# Mutating a nanobody against Serratia H-NS/StpA-binding protein 2

The target is H-NS/StpA-binding protein 2 from Serratia.

Target sequence: MTSTIDYLMTFRKCSSLDSLEKVYDKLNYSLTDDNEMSNMYRAADHRRAELVSGKLFDLGRVPKSLWAQVL

Starting nanobody, numbered sequentially: QWQLVESGGGLVQAGGSLRLSCTASGRNLEIYDTGWYRQTAGNEREWVAYIRPIFSPKYADSVKGRFTISRDNAKNTVYLQMNSLKPEDTAVYYCAAGRGGPGRFRRPGGIDSWGQGTPVTVSS

Folding the sequences together gives this model.
């Protein structure tokens, strides 16, 4: 099962929200295992937060309570 | 295997409001495109709105500005707030879940799971 970190390395190749969305949708369509979909979702959400903030950050996720500030 | 259960439909006068709910069991809605279709007698199901993991929600032009879709991940529930209702909003509303983004979700054949439907009637 591909890890959240492995997916993040894939998503870090995306430099825009549009490209992230396209890669996310392709992966989301092809996956059938909910745990792997969750790993991929977490990585995509992390990369979205990096793109919105303009900064790279490691391992942490933006807490849900702060999503309104980064969306 | 999983189920989507709608609630909140009913009869309302034009200009009124309703909030529809869709609660899932068996799977986590947070990781799916989830939304609403509606169907009038003799017609195909018409896309209304969807909410996506991590991306902005989208609306059909006919409901934009009047309807708001939202998600409560702790309750595994998606809501459709319907304001300024018109008689032409009368339909059976179906919760739907799918994958693969807007192109697949906006077509009925691209939906992975459907709810049973909740009727909404808007009287003039």
């Amino acid at each position: 099962m591909t890890s959240t970190i492995d997916y993040l390395m894939t998503f870090r190749k995306c430099s825009s929200l549009d490209s992230l969305e396209k890669v996310y949708d392709k992966l989301n369509y092809s996956l059938t295992d909910d745990n792997e979909m969750s790993n991929m979702y977490r990585a995509a959400d992390h990369r979205r937060a990096e793109l919105v903030s303009g900064k790279l950050f490691d391992l942490g996720r933006v807490p849900k309570s702060l999503w309104a500030q980064v969306l | 295997q999983w189920q989507l259960v709608e609630s909140g439909g009913g009869l309302v006068q034009a200009g009124g409001s309703l909030r529809l709910s869709c609660t899932a069991s068996g799977r986590n809605l947070e990781i799916y495109d989830t939304g609403w279709y509606r169907q009038t007698a003799g017609n195909e199901r018409e896309w209304v709105a969807y909410i996506r993991p991590i991306f902005s929600p989208k609306y059909a032009d006919s409901v934009k500005g009047r309807f708001t879709i939202s998600r409560d991940n702790a309750k595994n529930t998606v809501y459709l707030q319907m304001n300024s209702l018109k008689p032409e909003d009368t339909a059976v509303y179906y919760c739907a879940a799918g994958r693969g983004g807007p192109g697949r979700f906006r077509r009925p054949g691209g939906i992975d799971s459907w709810g049973q439907g909740t009727p909404v009637t808007v009287s003039s």

All structures and binding effects are computed, not measured.

## 1. Position 99

The first candidate has lysine in place of Arg99, a CDR3 residue that lies against target Asn28 and Met37 and hydrogen-bonds to the target's Leu31 backbone. Swapped into the starting design, the mutation boosts predicted binding and is kept. Lysine retains the bond and trades Met37 for target Tyr29, while binder Gly100 gains a backbone bond to Asn28. The slimmer cation may let the loop settle better.

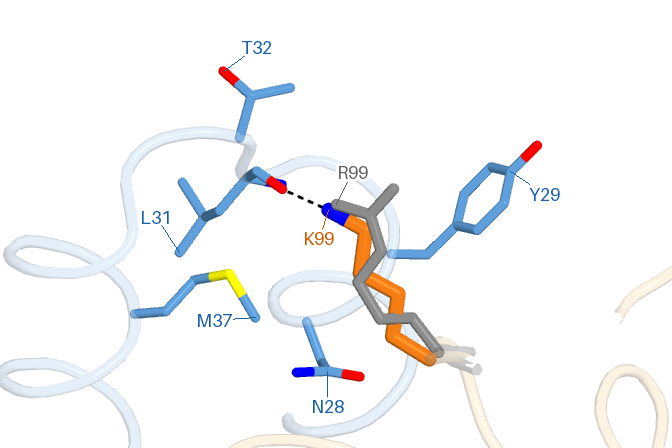
Lysine (orange) in place of Arg99 (gray), with target Asn28, Tyr29, Leu31 and Met37 (blue). Throughout, dashed lines are the polar contacts of just the one model drawn; the text counts only contacts that most of the models share.

## 2. Position 99

Glutamine stands in place of Lys99, which contacts target Asn28, Tyr29 and Leu31. The resulting interface is likely worse than that of the running best. Glutamine bonds to the target backbone at Asn28 and Leu31 but loses the packing, suggesting that hydrogen bonds alone are insufficient here.

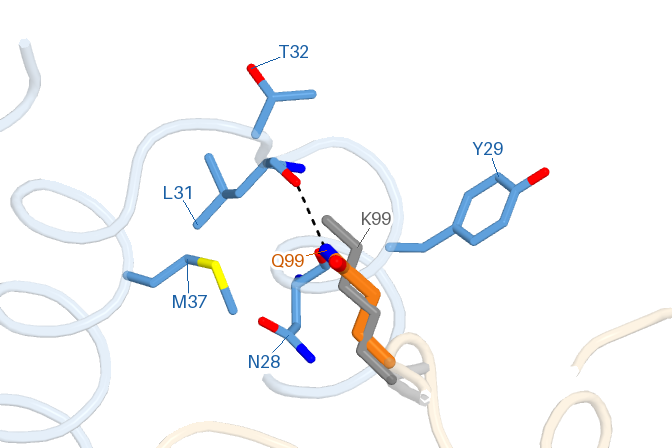
Glutamine in place of Lys99, near target Asn28, Tyr29 and Leu31.

## 3. Position 31

CDR1 takes leucine in place of Ile31, which touches target Asp34, Met37 and Tyr41. This binder is expected to bind more avidly than the running best, and replaces it. Leucine keeps those contacts and adds target Ser38; branching farther from the backbone may fit this helical surface better.

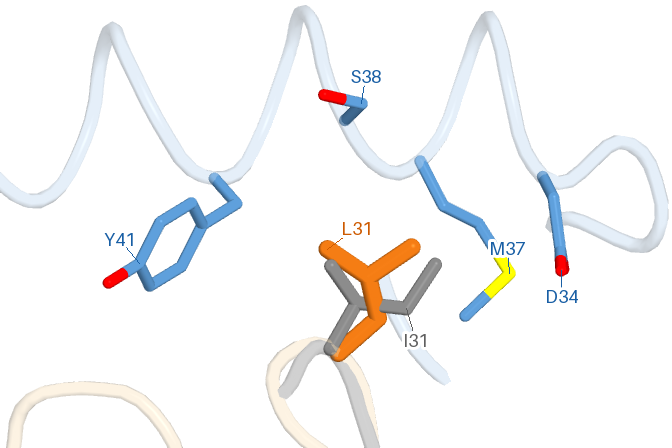
Leucine in place of Ile31, beside target Asp34, Met37, Ser38 and Tyr41.

## 4. Position 103

CDR3 carries glutamate in place of Gly103, which has no stable target contact. According to the model, the mutation likely has no effect on binding, and it is not adopted here. Glutamate also finds no partner, which probably explains the tolerance.

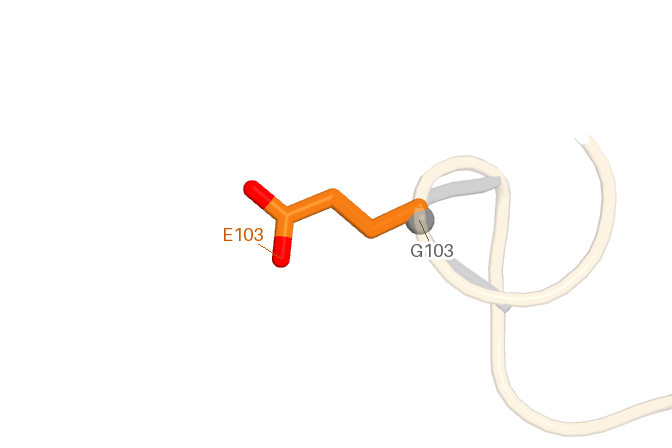
Glutamate in place of Gly103, with no target residue nearby.

## 5. Position 27

This candidate has tyrosine in place of CDR1 Arg27, the salt-bridge partner of target Asp34. After the mutation, the binder is predicted to bind more loosely. Tyrosine makes no lasting contact, and binder Glu30 and Gly100 lose their hydrogen bonds to the target. The charge pair may therefore help position the wider interface.

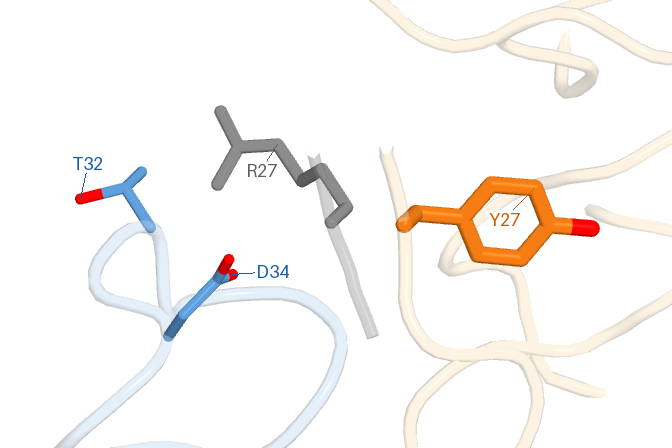
Tyrosine in place of Arg27, near target Thr32 and Asp34.

## 6. Positions 54, 99 and 111

Leucine in place of Ile54 accompanies arginine in place of Lys99 and alanine in place of Ile111. Ile54, in CDR2, touches target Tyr41, Ala44 and Asp45; Lys99 meets target Asn28, Tyr29 and Leu31; Ile111 has no regular partner. Swapped into the running best, the set severely impairs predicted binding. Leucine keeps isoleucine's contacts and alanine makes none, while arginine exchanges Tyr29 for target Met37 and binder Gly100 loses its bond. Reversing candidate 1 plausibly contributes, though no mutation is isolated.

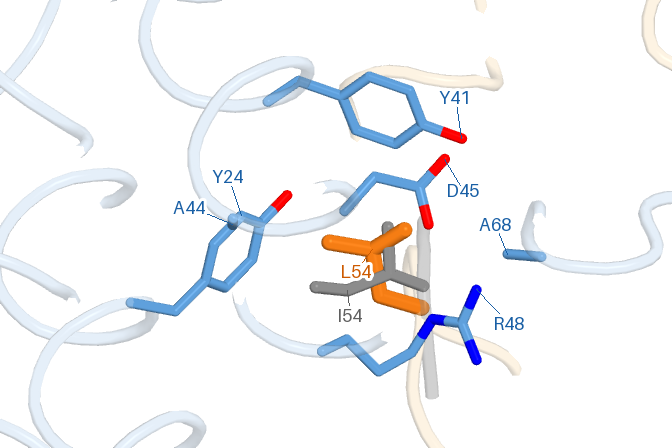
Leucine in place of Ile54, facing target Tyr41, Ala44 and Asp45.

## 7. Position 54

Here the binder has tryptophan in place of Ile54, which rests on target Tyr41, Ala44 and Asp45. The interface is likely poorer than that of the running best. Tryptophan adds target Tyr24 and Arg48 and hydrogen-bonds to Asp45 and, backbone to backbone, target Leu71. However, binder Pro53 and Phe55 lose Tyr24, and Phe55 also loses target Leu20. The large ring seems to displace its neighbours.

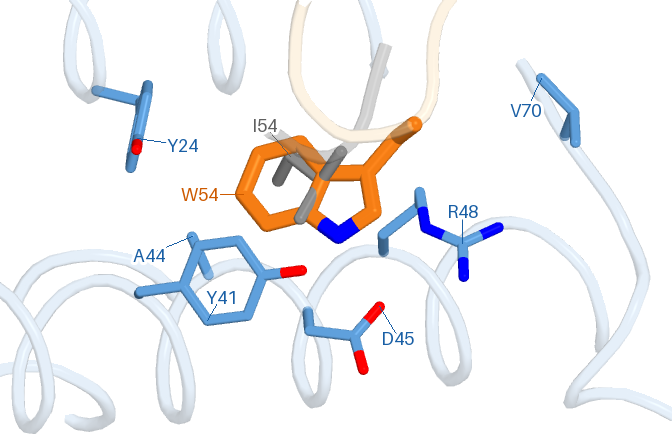
Tryptophan in place of Ile54, among target Tyr24, Tyr41, Asp45 and Arg48.

## 8. Position 53

CDR2 takes lysine in place of Pro53, which sits against target Tyr24 and Tyr41. This binder is expected to bind less avidly than the running best. Lysine hydrogen-bonds to Tyr41 but leaves Tyr24, and binder Glu30 and Leu31 lose Tyr41. Compact, rigid proline probably suits these aromatic rings better.

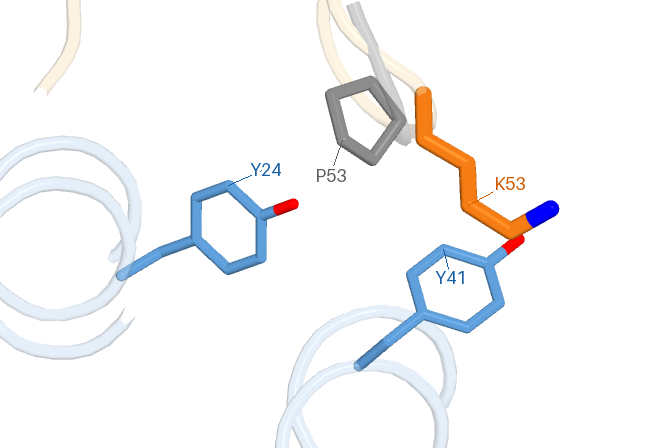
Lysine in place of Pro53, beside target Tyr24 and Tyr41.

## 9. Position 52

Tyrosine stands in place of CDR2 Arg52, which forms salt bridges with target Glu21 and Asp25. The model indicates that this greatly diminishes binding. Tyrosine touches and hydrogen-bonds to both carboxylates, so the missing positive charge is the likely cause.

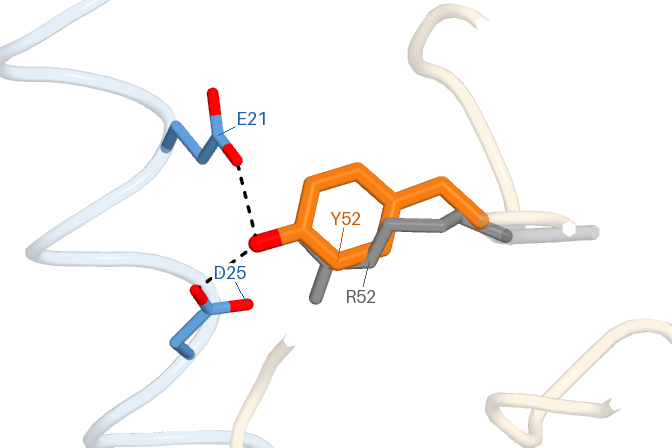
Tyrosine in place of Arg52, opposite target Glu21 and Asp25.

## 10. Positions 27, 55 and 100

This candidate has asparagine in place of Arg27, arginine in place of Phe55 and histidine in place of Gly100. Arg27 pairs with target Asp34, Phe55 in CDR2 covers target Leu20, Glu21 and Tyr24, and Gly100 bonds to target Asn28. After these mutations, predicted binding is far looser. The binder cannot be placed reliably, so contacts offer no explanation.

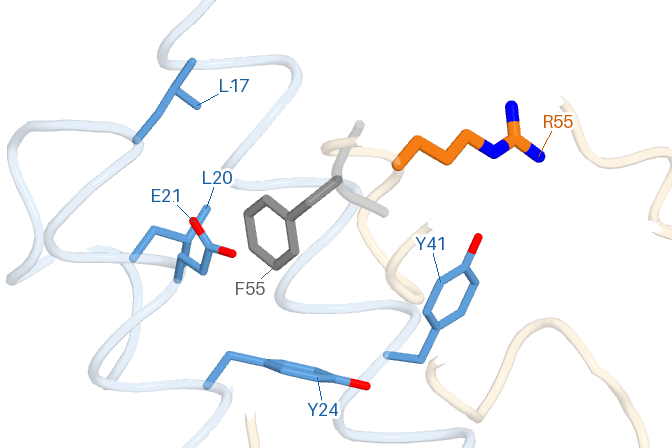
Arginine in place of Phe55, with target Leu20, Glu21 and Tyr24.

## 11. Positions 99, 100 and 106

CDR3 takes arginine in place of both Lys99 and Gly100, and glycine in place of Arg106. Lys99 contacts target Asn28, Tyr29 and Leu31, Gly100 bonds to Asn28, and Arg106 has no consistent partner. Introduced into the running best, the set impairs modelled binding. Arg99 bonds to target Asn28 and Thr32 and touches Met37, Arg100 lies against Thr32, and Gly106 stays unengaged. Losing lysine's Tyr29 contact may again contribute, but the effects are inseparable.

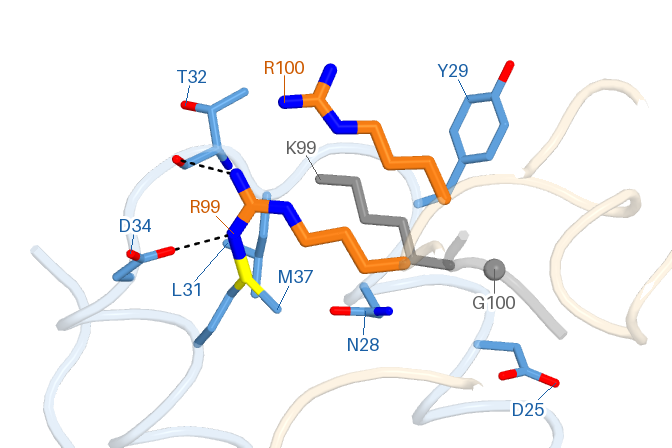
Arginines in place of Lys99 and Gly100, near target Asn28, Tyr29, Thr32 and Met37.

## 12. Positions 53, 55 and 100

Isoleucine in place of Pro53 joins tyrosine in place of Phe55 and alanine in place of Gly100. Between them, the original residues contact target Leu20, Glu21, Tyr24, Asn28 and Tyr41. The interface is likely far worse than that of the running best. No dependable arrangement of the complex emerges, leaving the cause unresolved.

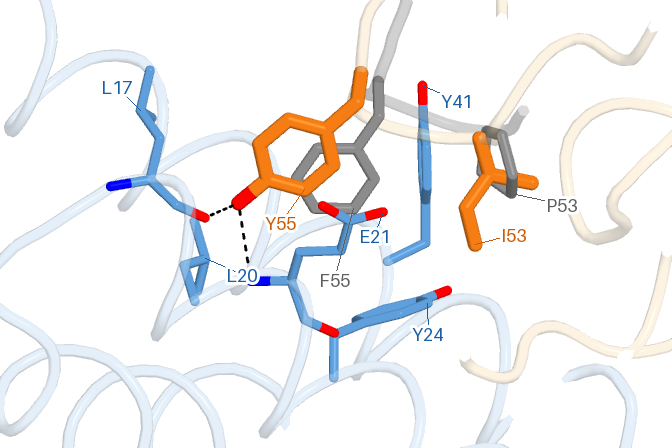
Isoleucine in place of Pro53 and tyrosine in place of Phe55, with target Leu20, Tyr24 and Tyr41.

## 13. Positions 32, 54 and 103

This candidate has phenylalanine in place of Tyr32, leucine in place of Ile54 and glutamate in place of Gly103. Tyr32, in CDR1, bonds to target Asp34 and touches Met37; Ile54 meets target Tyr41, Ala44 and Asp45; Gly103 is unengaged. The binder is expected to bind more avidly than the running best, and all three mutations are kept.

Phe32 retains only Met37, Leu54 adds target Tyr24 and Arg48, and Glu103 remains free. Binder Lys99 and Arg104 gain hydrogen bonds to target Asn28 and Tyr29, respectively. Broader packing without tryptophan's bulk may help, but leucine is never tested alone and also appears in the unfavorable candidate 6.

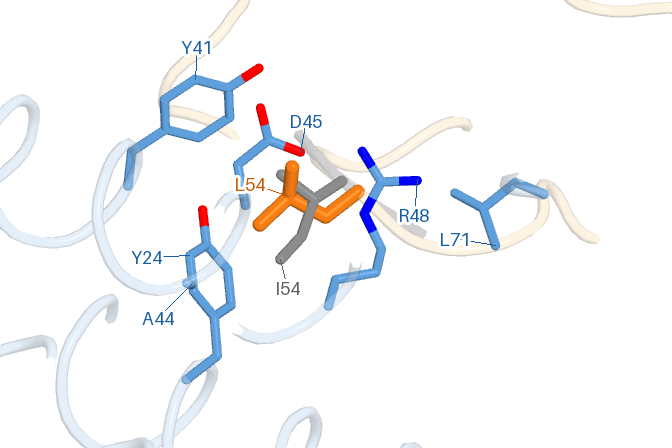
Leucine in place of Ile54, among target Tyr24, Tyr41, Ala44, Asp45 and Arg48.

## 14. Positions 30, 57 and 110

Isoleucine in place of Glu30 accompanies threonine in place of Pro57 and aspartate in place of Gly110. Only Glu30, in CDR1, consistently meets the target, touching and hydrogen-bonding to Tyr41. By the model's account, the set likely enhances binding, and it is carried forward. Ile30 rests on Tyr41 without the bond, while Thr57 (CDR2) and Asp110 (CDR3) find no partners. Nearby, binder Lys99 gains target Met37 as binder Phe32 loses it. A nonpolar neighbour may suit the Tyr41 ring, although no single mutation can be credited.

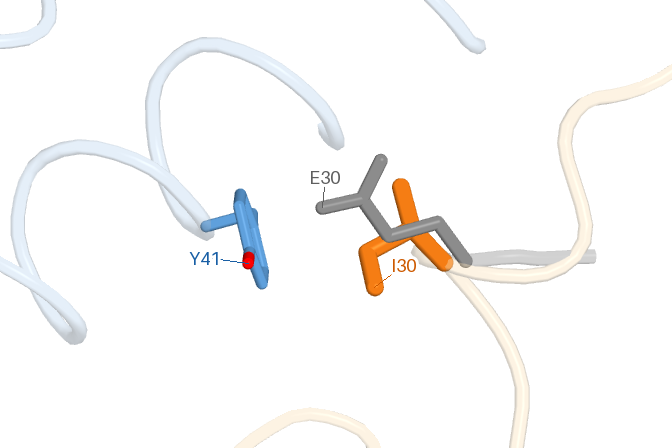
Isoleucine in place of Glu30, beside target Tyr41.

## 15. Positions 55, 101 and 104

The binder takes tyrosine in place of Phe55, isoleucine in place of Gly101 and leucine in place of Arg104. Phe55 covers target Leu20, Glu21 and Tyr24; in CDR3, Gly101 grazes target Asp25 and Arg104 leans on target Tyr29. After these mutations, the binder is predicted to hold more loosely. Tyr55 shifts to target Tyr41 and Arg48, and neither new CDR3 residue engages. Hydrogen bonding to Tyr41 may draw the ring off its patch, though losing Arg104 could also matter.

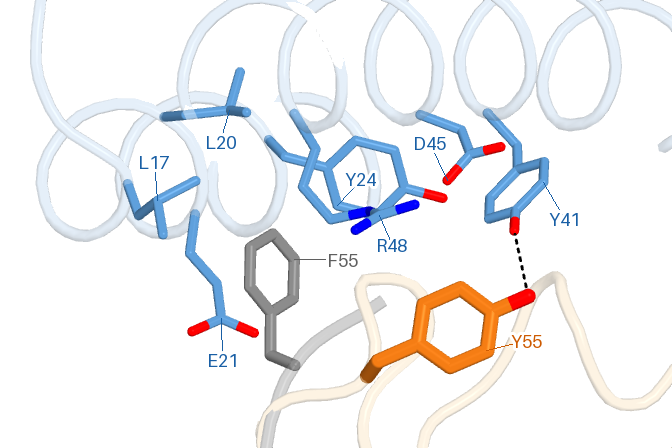
Tyrosine in place of Phe55, with target Leu20, Tyr24, Tyr41 and Arg48.

## 16. Position 31

Tyrosine stands in place of binder Leu31, which touches target Asp34 and Met37 and bonds through its backbone to Asn28. Placed in the running best, it impairs computed binding. Tyrosine trades Asp34 for target Ser38 and Tyr41, hydrogen-bonding to the serine. Binder Gly100 loses its bond and binder Asp33 approaches target Asp25, suggesting that the larger ring shifts the interface and brings like charges together.

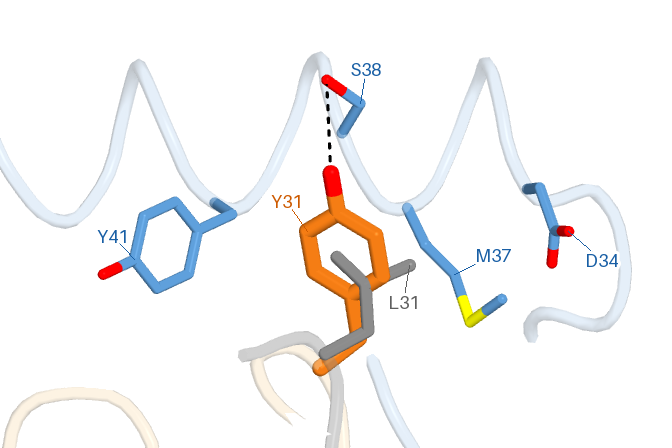
Tyrosine in place of binder Leu31, beside target Asp34, Met37, Ser38 and Tyr41.

## 17. Position 31

This candidate has proline in place of binder Leu31, whose target partners are Asn28, Asp34 and Met37. The interface is likely much worse than that of the running best. Proline keeps Met37 and makes backbone bonds to target Tyr24 and Asn28, but loses Asp34. Again binder Asp33 nears target Asp25 and binder Gly100 loses its bond, perhaps because proline's constrained backbone reshapes CDR1.

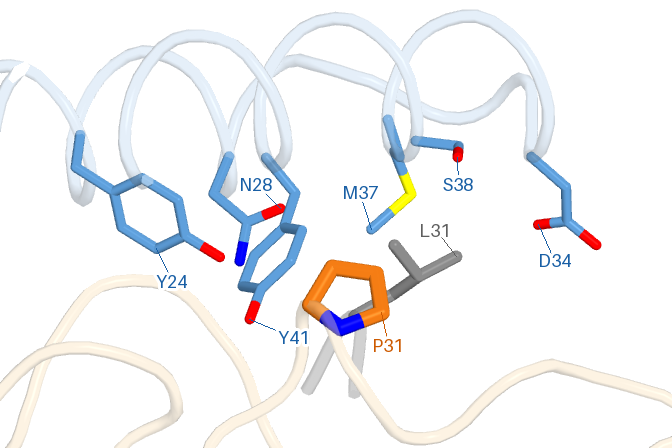
Proline in place of binder Leu31, near target Tyr24, Asn28, Asp34 and Met37.

## The resulting design and the target's preferences

Candidate 14 is the overall best, with a confidently modelled interface and far better predicted binding than the start. Its new residues are Ile30, Leu31, Phe32, Leu54, Thr57, Lys99, Glu103 and Asp110.

Final sequence: QWQLVESGGGLVQAGGSLRLSCTASGRNLILFDTGWYRQTAGNEREWVAYIRPLFSTKYADSVKGRFTISRDNAKNTVYLQMNSLKPEDTAVYYCAAGKGGPERFRRPGDIDSWGQGTPVTVSS

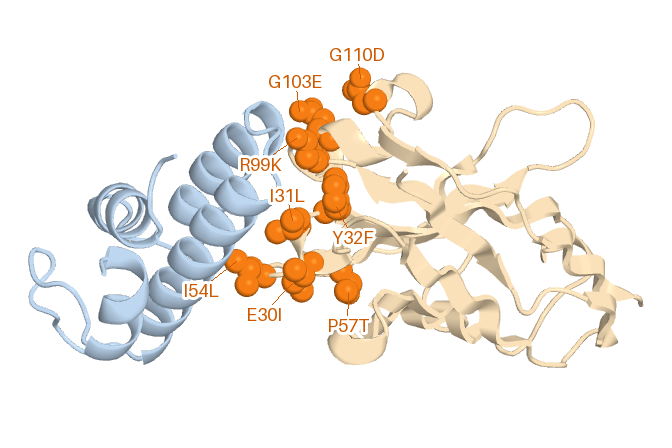
The final complex, with the target pale blue, the binder pale orange and mutated side chains as orange spheres.

The predictions favor positive charge opposite the target's acids: binder Arg52 against Glu21 and Asp25, and binder Arg27 against Asp34. Across the target's helical face, including Leu20, Tyr24, Met37, Tyr41 and Ala44, they favor nonpolar binder residues: medium aliphatic chains at 30, 31 and 54, proline at 53 and phenylalanine at 55. Near target Asn28 and Tyr29, they favor lysine over arginine or glutamine at 99, alongside binder Gly100 and Arg104. Evidence for positions 30, 55, 100 and 104 comes only from combined mutations.

The predictions disfavor exchanging the salt-bridging arginines for neutral residues, large aromatics at 31 or 54, proline at 31 and lysine at 53. Added contacts or hydrogen bonds appear not to pay when they cost a charge pair or a neighbour's packing.